# A nanobody against a Methylobacterium BON domain protein

This site asks a binder to cover exposed aromatic and aliphatic side chains while accommodating the charged residues and backbone groups among them. Burying nonpolar surface is generally favorable, but a polar group that loses its water needs a new partner.

The target is a BON domain-containing protein from an unclassified Methylobacterium, possibly a single domain of it: MAKNSSGSRGKTNPEIEPAYRALVLGKDGSLVGSVRLDSRNDEEACARAKALVDGHAIELWQGVRFIEHFPMGD

The starting binder is a 118-residue nanobody: QVQLVESGGGLVRPGGSLRLSCAASGSTVSDYAMGWYRQAPGKQRELVARIDGDDRPAYADSVKGRFTISRDNAKNAVYLQMNSLKPEDTAVYYCNAVDEDYDYGMYWGQGTQVTVSS

The two are predicted to dock like this:
């Protein structure tokens, strides 16, 4: 049976903190890709994630922690 | 894998309230970051609310102060309480589960229609 405890379980992190990850979302909310961000803090990660908005909405995460959703412009 | 079924949508007047429910099966909601998205015709699906793996809620600016997401692990369900509804809240609302451990895989329900009209 596949393990699906992502929402509430602890994760093994080979570094001290999980890397930031920007999820690239399609029009129907499908995950079309993700980009690892080597950011030092939330402010830097948000700036980098916001800069990735280009025809796709971006969701910024760090491990299990959701940080922010950056919508595609109208 | 997890299957999600939304309910609670309907027709409501401006200023009214609705409570959406998302029943999960096949897996436990506590294993996912859970969320609600909405999509109006011709528009991109947009995040409405999320409750992440640390049980922290987050909301779109357009719904802050009006909508509340909650998780009930005992009932294996997620809810969206929607108050002070406006015509611009009209959309199909989708329950979403994100599995951070499997490359942020996403699971979606089939949606429930919310229509806010006088």
């Amino acid at each position: 049976m596949a393990k699906n405890s992502s929402g509430s379980r602890g994760k093994t992190n080979p570094e001290i903190e999980p890397a930031y990850r920007a999820l690239v979302l399609g029009k129907d909310g499908s995950l079309v890709g993700s980009v690892r961000l080597d950011s030092r803090n939330d402010e830097e990660a948000c700036a980098r994630a916001k800069a990735l908005v280009d025809g796709h909405a971006i969701e910024l995460w760090q491990g299990v922690r959701f940080i922010e959703h950056f919508p595609m412009g109208d | 894998q997890v299957q999600l079924v939304e309910s609670g949508g309907g027709l409501v007047r401006p200023g009214g309230s609705l409570r959406l429910s998302c029943a999960a099966s096949g897996s436990t909601v506590s294993d996912y970051a859970m969320g609600w998205y909405r999509q109006a015709p011709g528009k991109q699906r947009e995040l409405v609310a999320r409750i992440d793996g640390d049980d922290r809620p987050a909301y779109a600016d357009s719904v802050k102060g009006r909508f509340t997401i909650s998780r009930d692990n005992a009932k294996n369900a997620v809810y969206l309480q929607m108050n002070s509804l406006k015509p611009e809240d009209t959309a199909v609302y989708y329950c979403n589960a994100v599995d951070e451990d499997y490359d942020y895989g996403m699971y979606w329900g089939q949606g429930t229609q919310v229509t806010v009209s006088s």

All structures and binding effects described here are computed, and none is measured. Numbering is sequential along each chain, without an antibody scheme.

Initially, the binder's framework hydrogen-bonds to the target's Gly26–Asp28 loop and Glu59, CDR2 lies against target Phe66, and CDR3 covers target Trp61. Each round mutates the best design so far and is compared with it. Only stabilizing changes carry forward.

## CDR2 and CDR3 around the target's aromatic residues

Round 1 makes A58N in CDR2, where alanine rests against target Phe66. The mutation is predicted to stabilize the complex and is kept. Asn58 touches the same ring, so the contacts do not explain the gain.

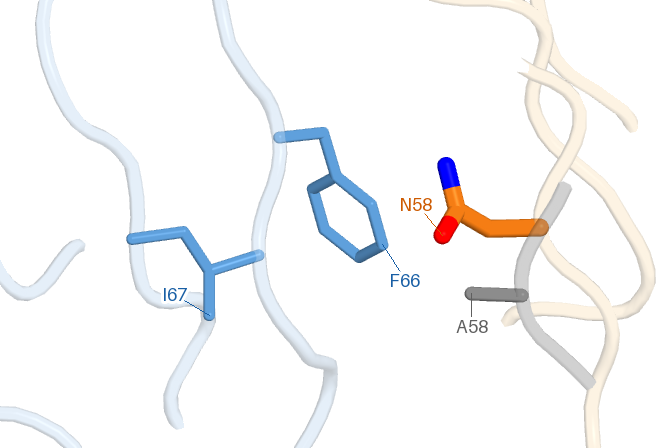
A58N beside target Phe66 and Ile67, with the old side chain gray, the new one orange and target residues blue. Each close-up shows one of several predicted models, with close polar atoms joined by dashes; only those that persist from model to model count as bonds in the text.

Round 2 combines G53D+Y104F. Gly53 shares a backbone hydrogen bond with target Val64, while Tyr104 lies against target Arg21, Leu23 and Trp61 and hydrogen-bonds to the Gly63 backbone. Together they are predicted to destabilize the complex greatly. Phe104 retains the packing without the hydrogen bond, Asp53 finds no steady partner, and binder Asp52 loses target Phe66. Either mutation could be responsible.

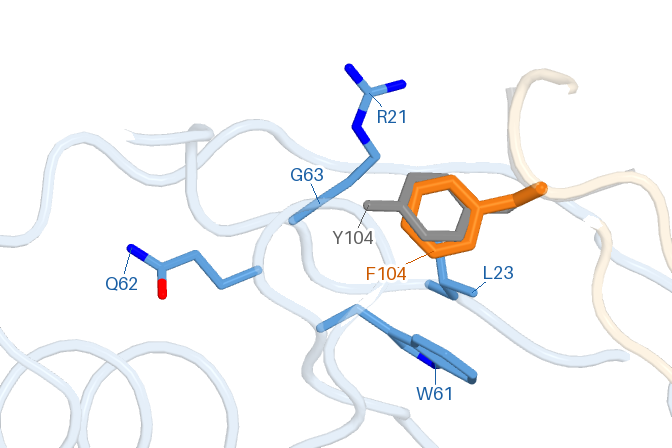
Y104F among target Arg21, Leu23, Trp61 and Gly63.

Round 3 tries G53L at the same glycine bonded to target Val64. Predicted stability is essentially unchanged. Leu53 packs against Val64, perhaps offsetting the loss of the backbone bond and of binder Asp52's contacts with target Phe66.

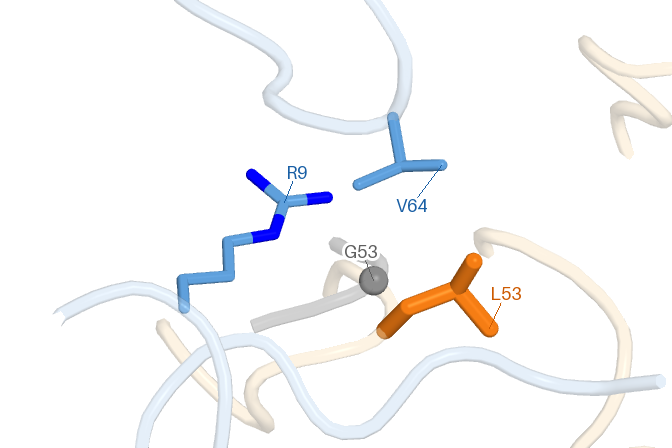
G53L near target Val64 and Arg9.

## CDR1 and the CDR3 tyrosine

Round 4 introduces T28I at a CDR1 threonine with no steady target contact. The complex is predicted to be about as stable as before. Isoleucine also finds no partner, which probably explains the indifference.

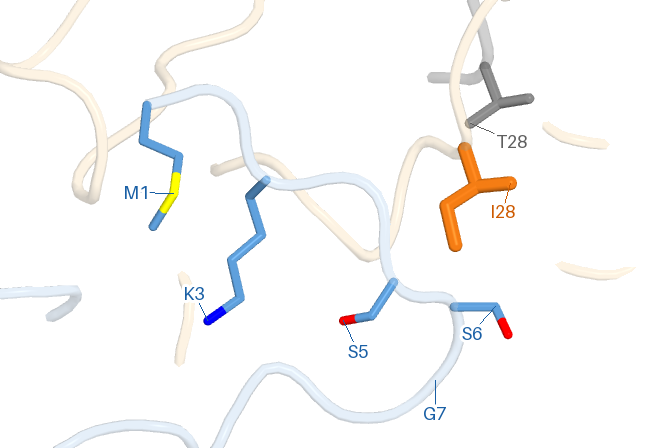
T28I near the target's N-terminal residues, including Met1, Lys3 and Ser5.

In round 5, Y104P replaces the tyrosine spanning target Arg21, Leu23 and Trp61. A large destabilization is predicted, and no reliable binding arrangement emerges. Proline removes the aromatic ring and restricts the backbone, either of which could disrupt CDR3.

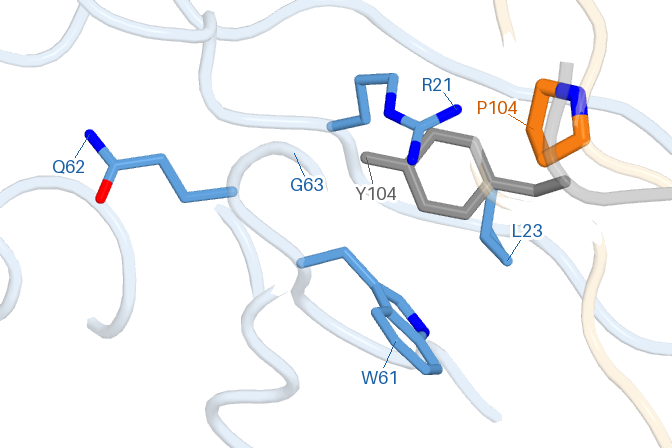
Y104P with target Arg21, Leu23, Trp61 and Gly63.

## The target's Gly63–Phe66 segment and its neighbors

Round 6 pairs G53L+D54L, replacing the glycine bonded to target Val64 and an aspartate that only grazes Val64 and Arg65. The pair is predicted to stabilize the complex and carries forward. Both leucines contact Val64, while Leu54 and binder Arg56 lie against target Arg65. Binder Tyr37 also reaches target Leu25. Since G53L alone was neutral, D54L probably supplies the gain, alone or with Leu53, by covering nonpolar surface.

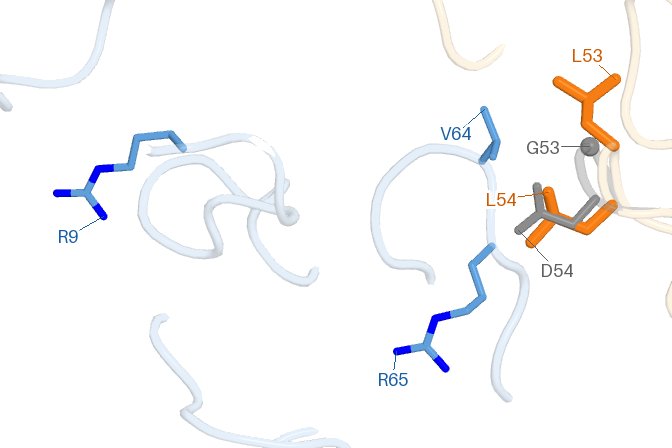
G53L+D54L beside target Val64 and Arg65.

Round 7 tests E100V in CDR3, where glutamate leans on target Gly63 and Val64. The predicted effect is negligible. Valine touches Trp61 and Val64 instead, while binder Leu54 loses target Arg65, so gains and losses may cancel.

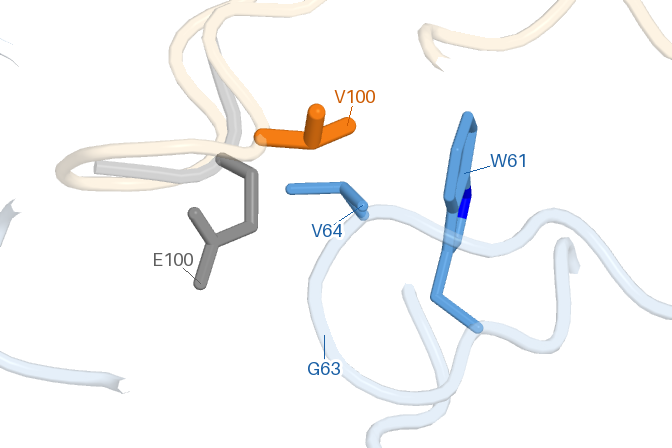
E100V near target Trp61, Gly63 and Val64, with the old binder overlaid on the new pose.

Round 8 makes D103N+Y104W. Asp103 forms a salt bridge with target Arg21, beside Tyr104's patch. Predicted stability stays about level. Asn103 merely brushes target Leu31, and Trp104 covers Arg21, Leu23 and Trp61 without bonding to Gly63. This suggests that aromatic coverage matters more than either polar link.

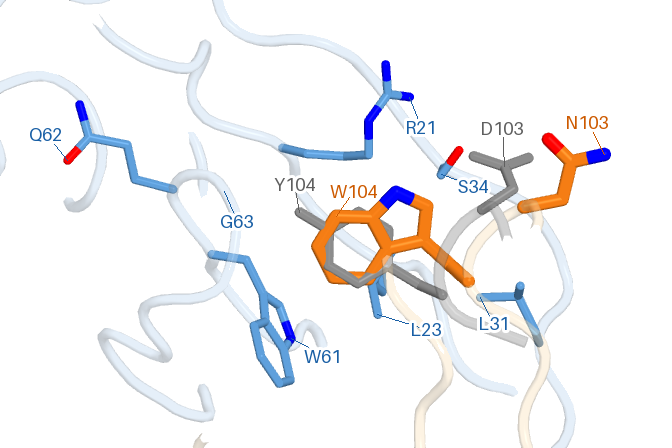
D103N+Y104W among target Arg21, Leu23, Leu31 and Trp61.

In round 9, D52S shortens the residue that hydrogen-bonds to the target's Phe66 backbone. This is predicted to destabilize the complex. Ser52 only skims target Val64, binder Leu54 loses Val64, and binder Tyr37 loses target Leu25. Because round 3 tolerated losing the hydrogen bond, the wider loss of packing probably contributes.

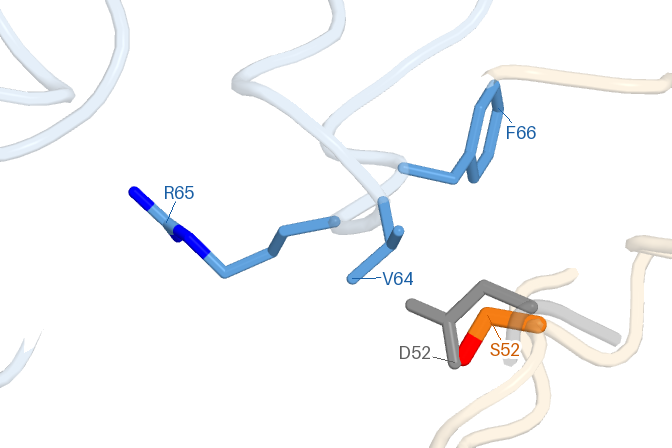
D52S beside target Val64, Arg65 and Phe66.

Round 10 applies Y104S to the ring covering target Arg21, Leu23 and Trp61. The prediction is a less stable complex. Serine makes no lasting contact, and binder Tyr102 moves onto the vacated patch, apparently an incomplete substitute.

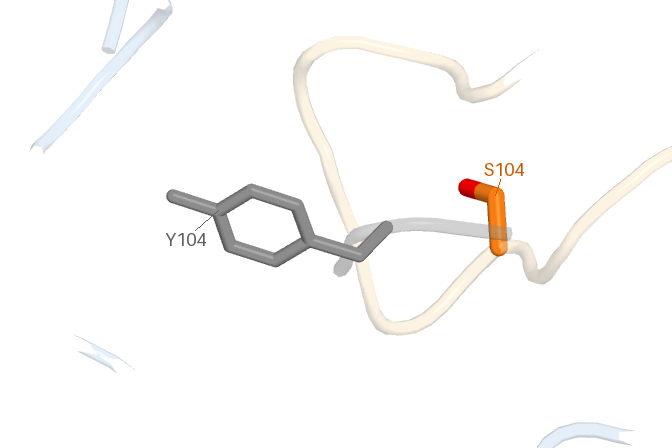
Y104S, with the old binder overlaid on the new pose and no target residue close enough to draw.

## The rim of CDR2 and CDR3

Round 11 joins D55L+Y102R, at positions with no steady target contact. The combination is predicted to stabilize the complex and is retained. Neither new side chain engages the target, although binder Gln44 regains its hydrogen bond to the target's Gly26 backbone. The cause is unclear, and neither mutation can be credited separately.

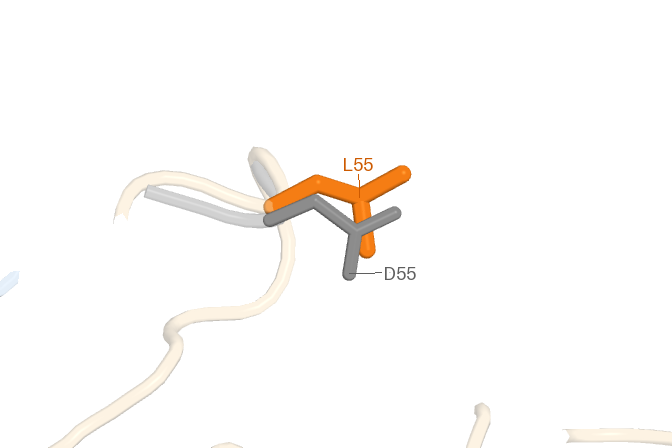
D55L, with no target residue close enough to draw.

Round 12 makes P57L at a CDR2 proline that also lacks a steady partner. Stabilization is predicted, and this becomes the best design so far. Leu57 stays off the target, while binder Gln44 gains contact with target Ala57. Binder Asp103 loses its salt bridge, and Asn58 loses a hydrogen bond it had acquired to the target's Ile67 backbone. Removing proline may let the backbone settle differently, but the contacts offer no clear explanation.

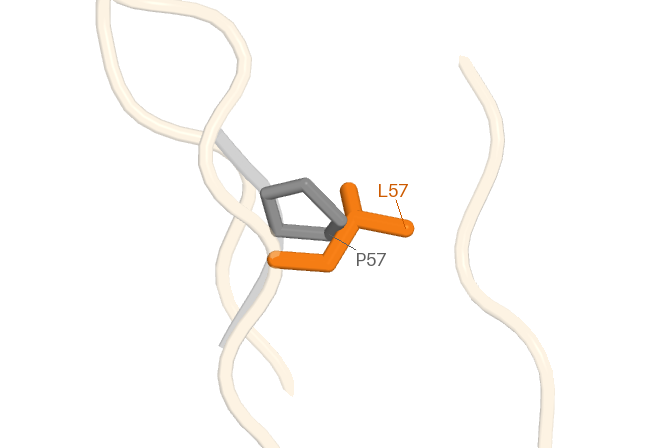
P57L, with no target residue near enough to show.

Round 13 revisits E100V, with glutamate still against target Gly63 and Val64. In this background it is predicted to destabilize the complex. Valine again touches Trp61 and Val64, while binder Gln44 loses target Ala57 and binder Tyr37 gains target Leu25. The local exchange matches round 7, so the cost seems to depend on the surrounding design.

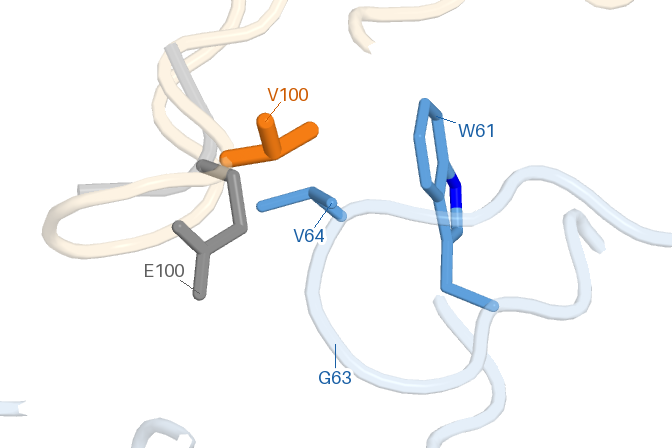
E100V beside target Trp61, Gly63 and Val64.

Round 14 introduces D103E, where aspartate now only grazes target Leu31. No appreciable change in stability is predicted. Glutamate keeps both the charge and the marginal contact, consistent with a peripheral position.

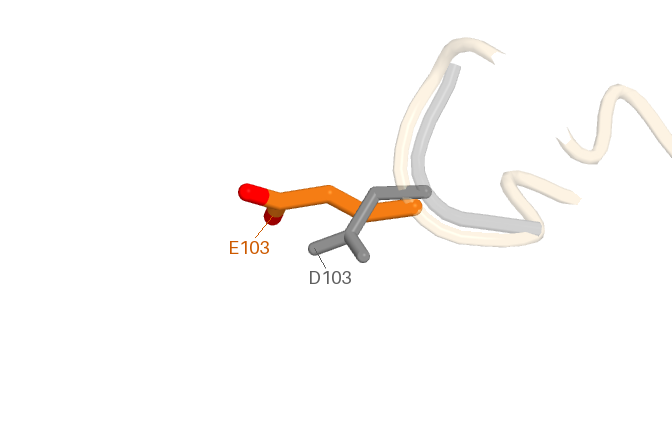
D103E, with no target residue close enough to draw.

## Contacts at Glu59, Trp61 and Val64 of the target

Round 15 combines R50K+Y104R. Arg50 forms a salt bridge with target Glu59 and lies against Trp61 and Phe66, while Tyr104 occupies its usual patch. The pair is predicted to destabilize the complex. Lys50 keeps the packing but loses the salt bridge, and Arg104 makes no steady contact, possibly repelled by target Arg21. Either loss could account for the result.

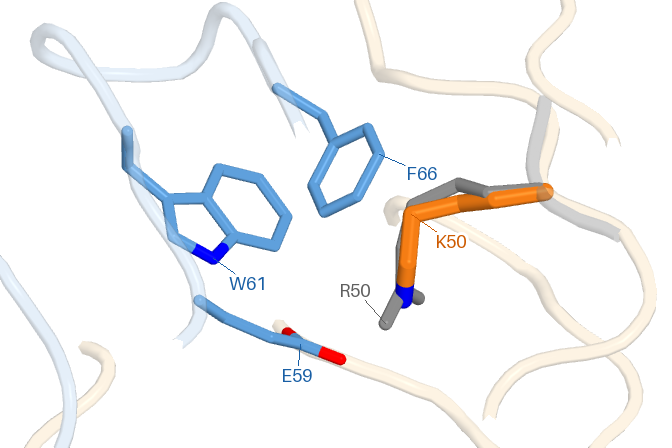
R50K with target Glu59, Trp61 and Phe66.

In round 16, L53D replaces the leucine resting on target Val64. Predicted stability falls sharply. The binder shifts, Asp53 hardly reaches Val64, and binder Asp52 and Leu54 lose their hold on target Val64–Phe66. A carboxylate is probably costly beside this nonpolar side chain, which also implicates Asp53 in round 2.

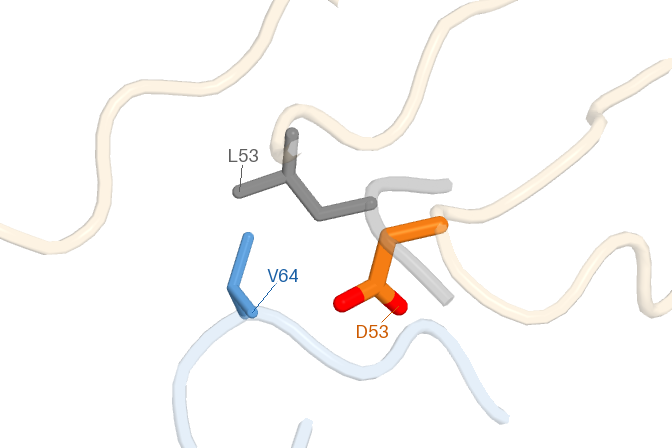
L53D beside target Val64.

Round 17 tries L53E at the same Val64 contact. It is predicted to destabilize the complex severely, leaving no dependable model of the interface. With glycine and leucine both tolerated here, negative charge is a likelier cause than size.

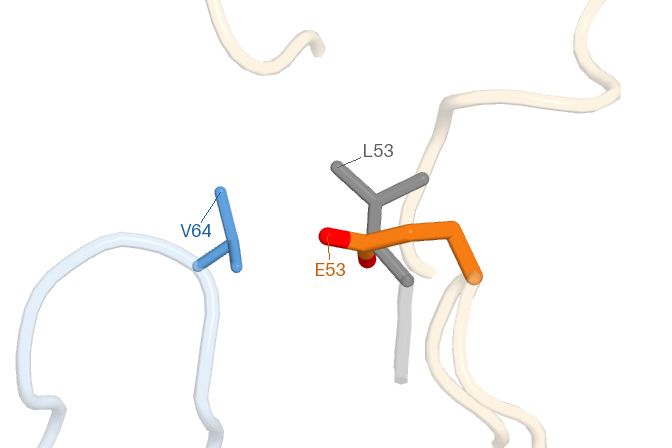
L53E beside target Val64, with the variant overlaid on the earlier design's pose.

## What the target wants

The best design overall comes from round 12 and carries G53L+D54L+D55L+P57L+A58N+Y102R. It is predicted to form a far more stable complex than the starting nanobody, with a confidently modelled interface.

Its sequence is: QVQLVESGGGLVRPGGSLRLSCAASGSTVSDYAMGWYRQAPGKQRELVARIDLLLRLNYADSVKGRFTISRDNAKNAVYLQMNSLKPEDTAVYYCNAVDEDRDYGMYWGQGTQVTVSS

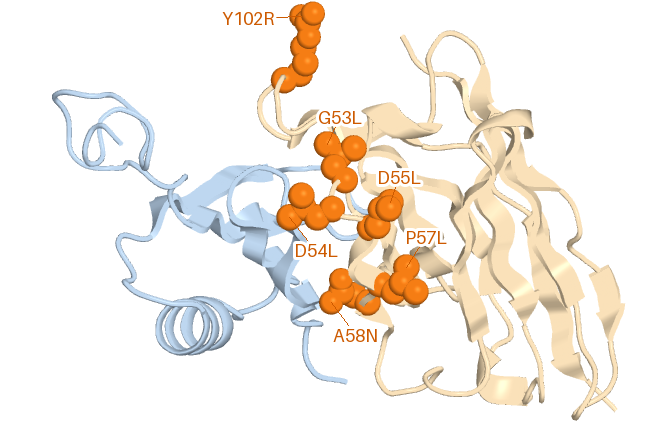
The final complex, with the target pale blue, the binder pale orange and the side chains that differ from the start as orange spheres.

The predictions favor a large aromatic at binder position 104 over target Arg21, Leu23 and Trp61, and leucines at 53 and 54 against target Val64 and Arg65. They support keeping binder Asp52 at the target's Phe66 backbone and Glu100 beside target Gly63. Binder Arg50, paired with target Glu59, is also worth keeping, although it was never changed alone. The framework contacts of binder Tyr37, Gln39, Gln44, Arg45 and Leu47 persist but remain untested.

Binder Asn58, Leu57 and the Leu55/Arg102 pair are favored for unclear reasons, while positions 28 and 103 appear tolerant. The predictions argue most strongly against an acidic residue at 53 or proline at 104, and also against serine at 52 or 104.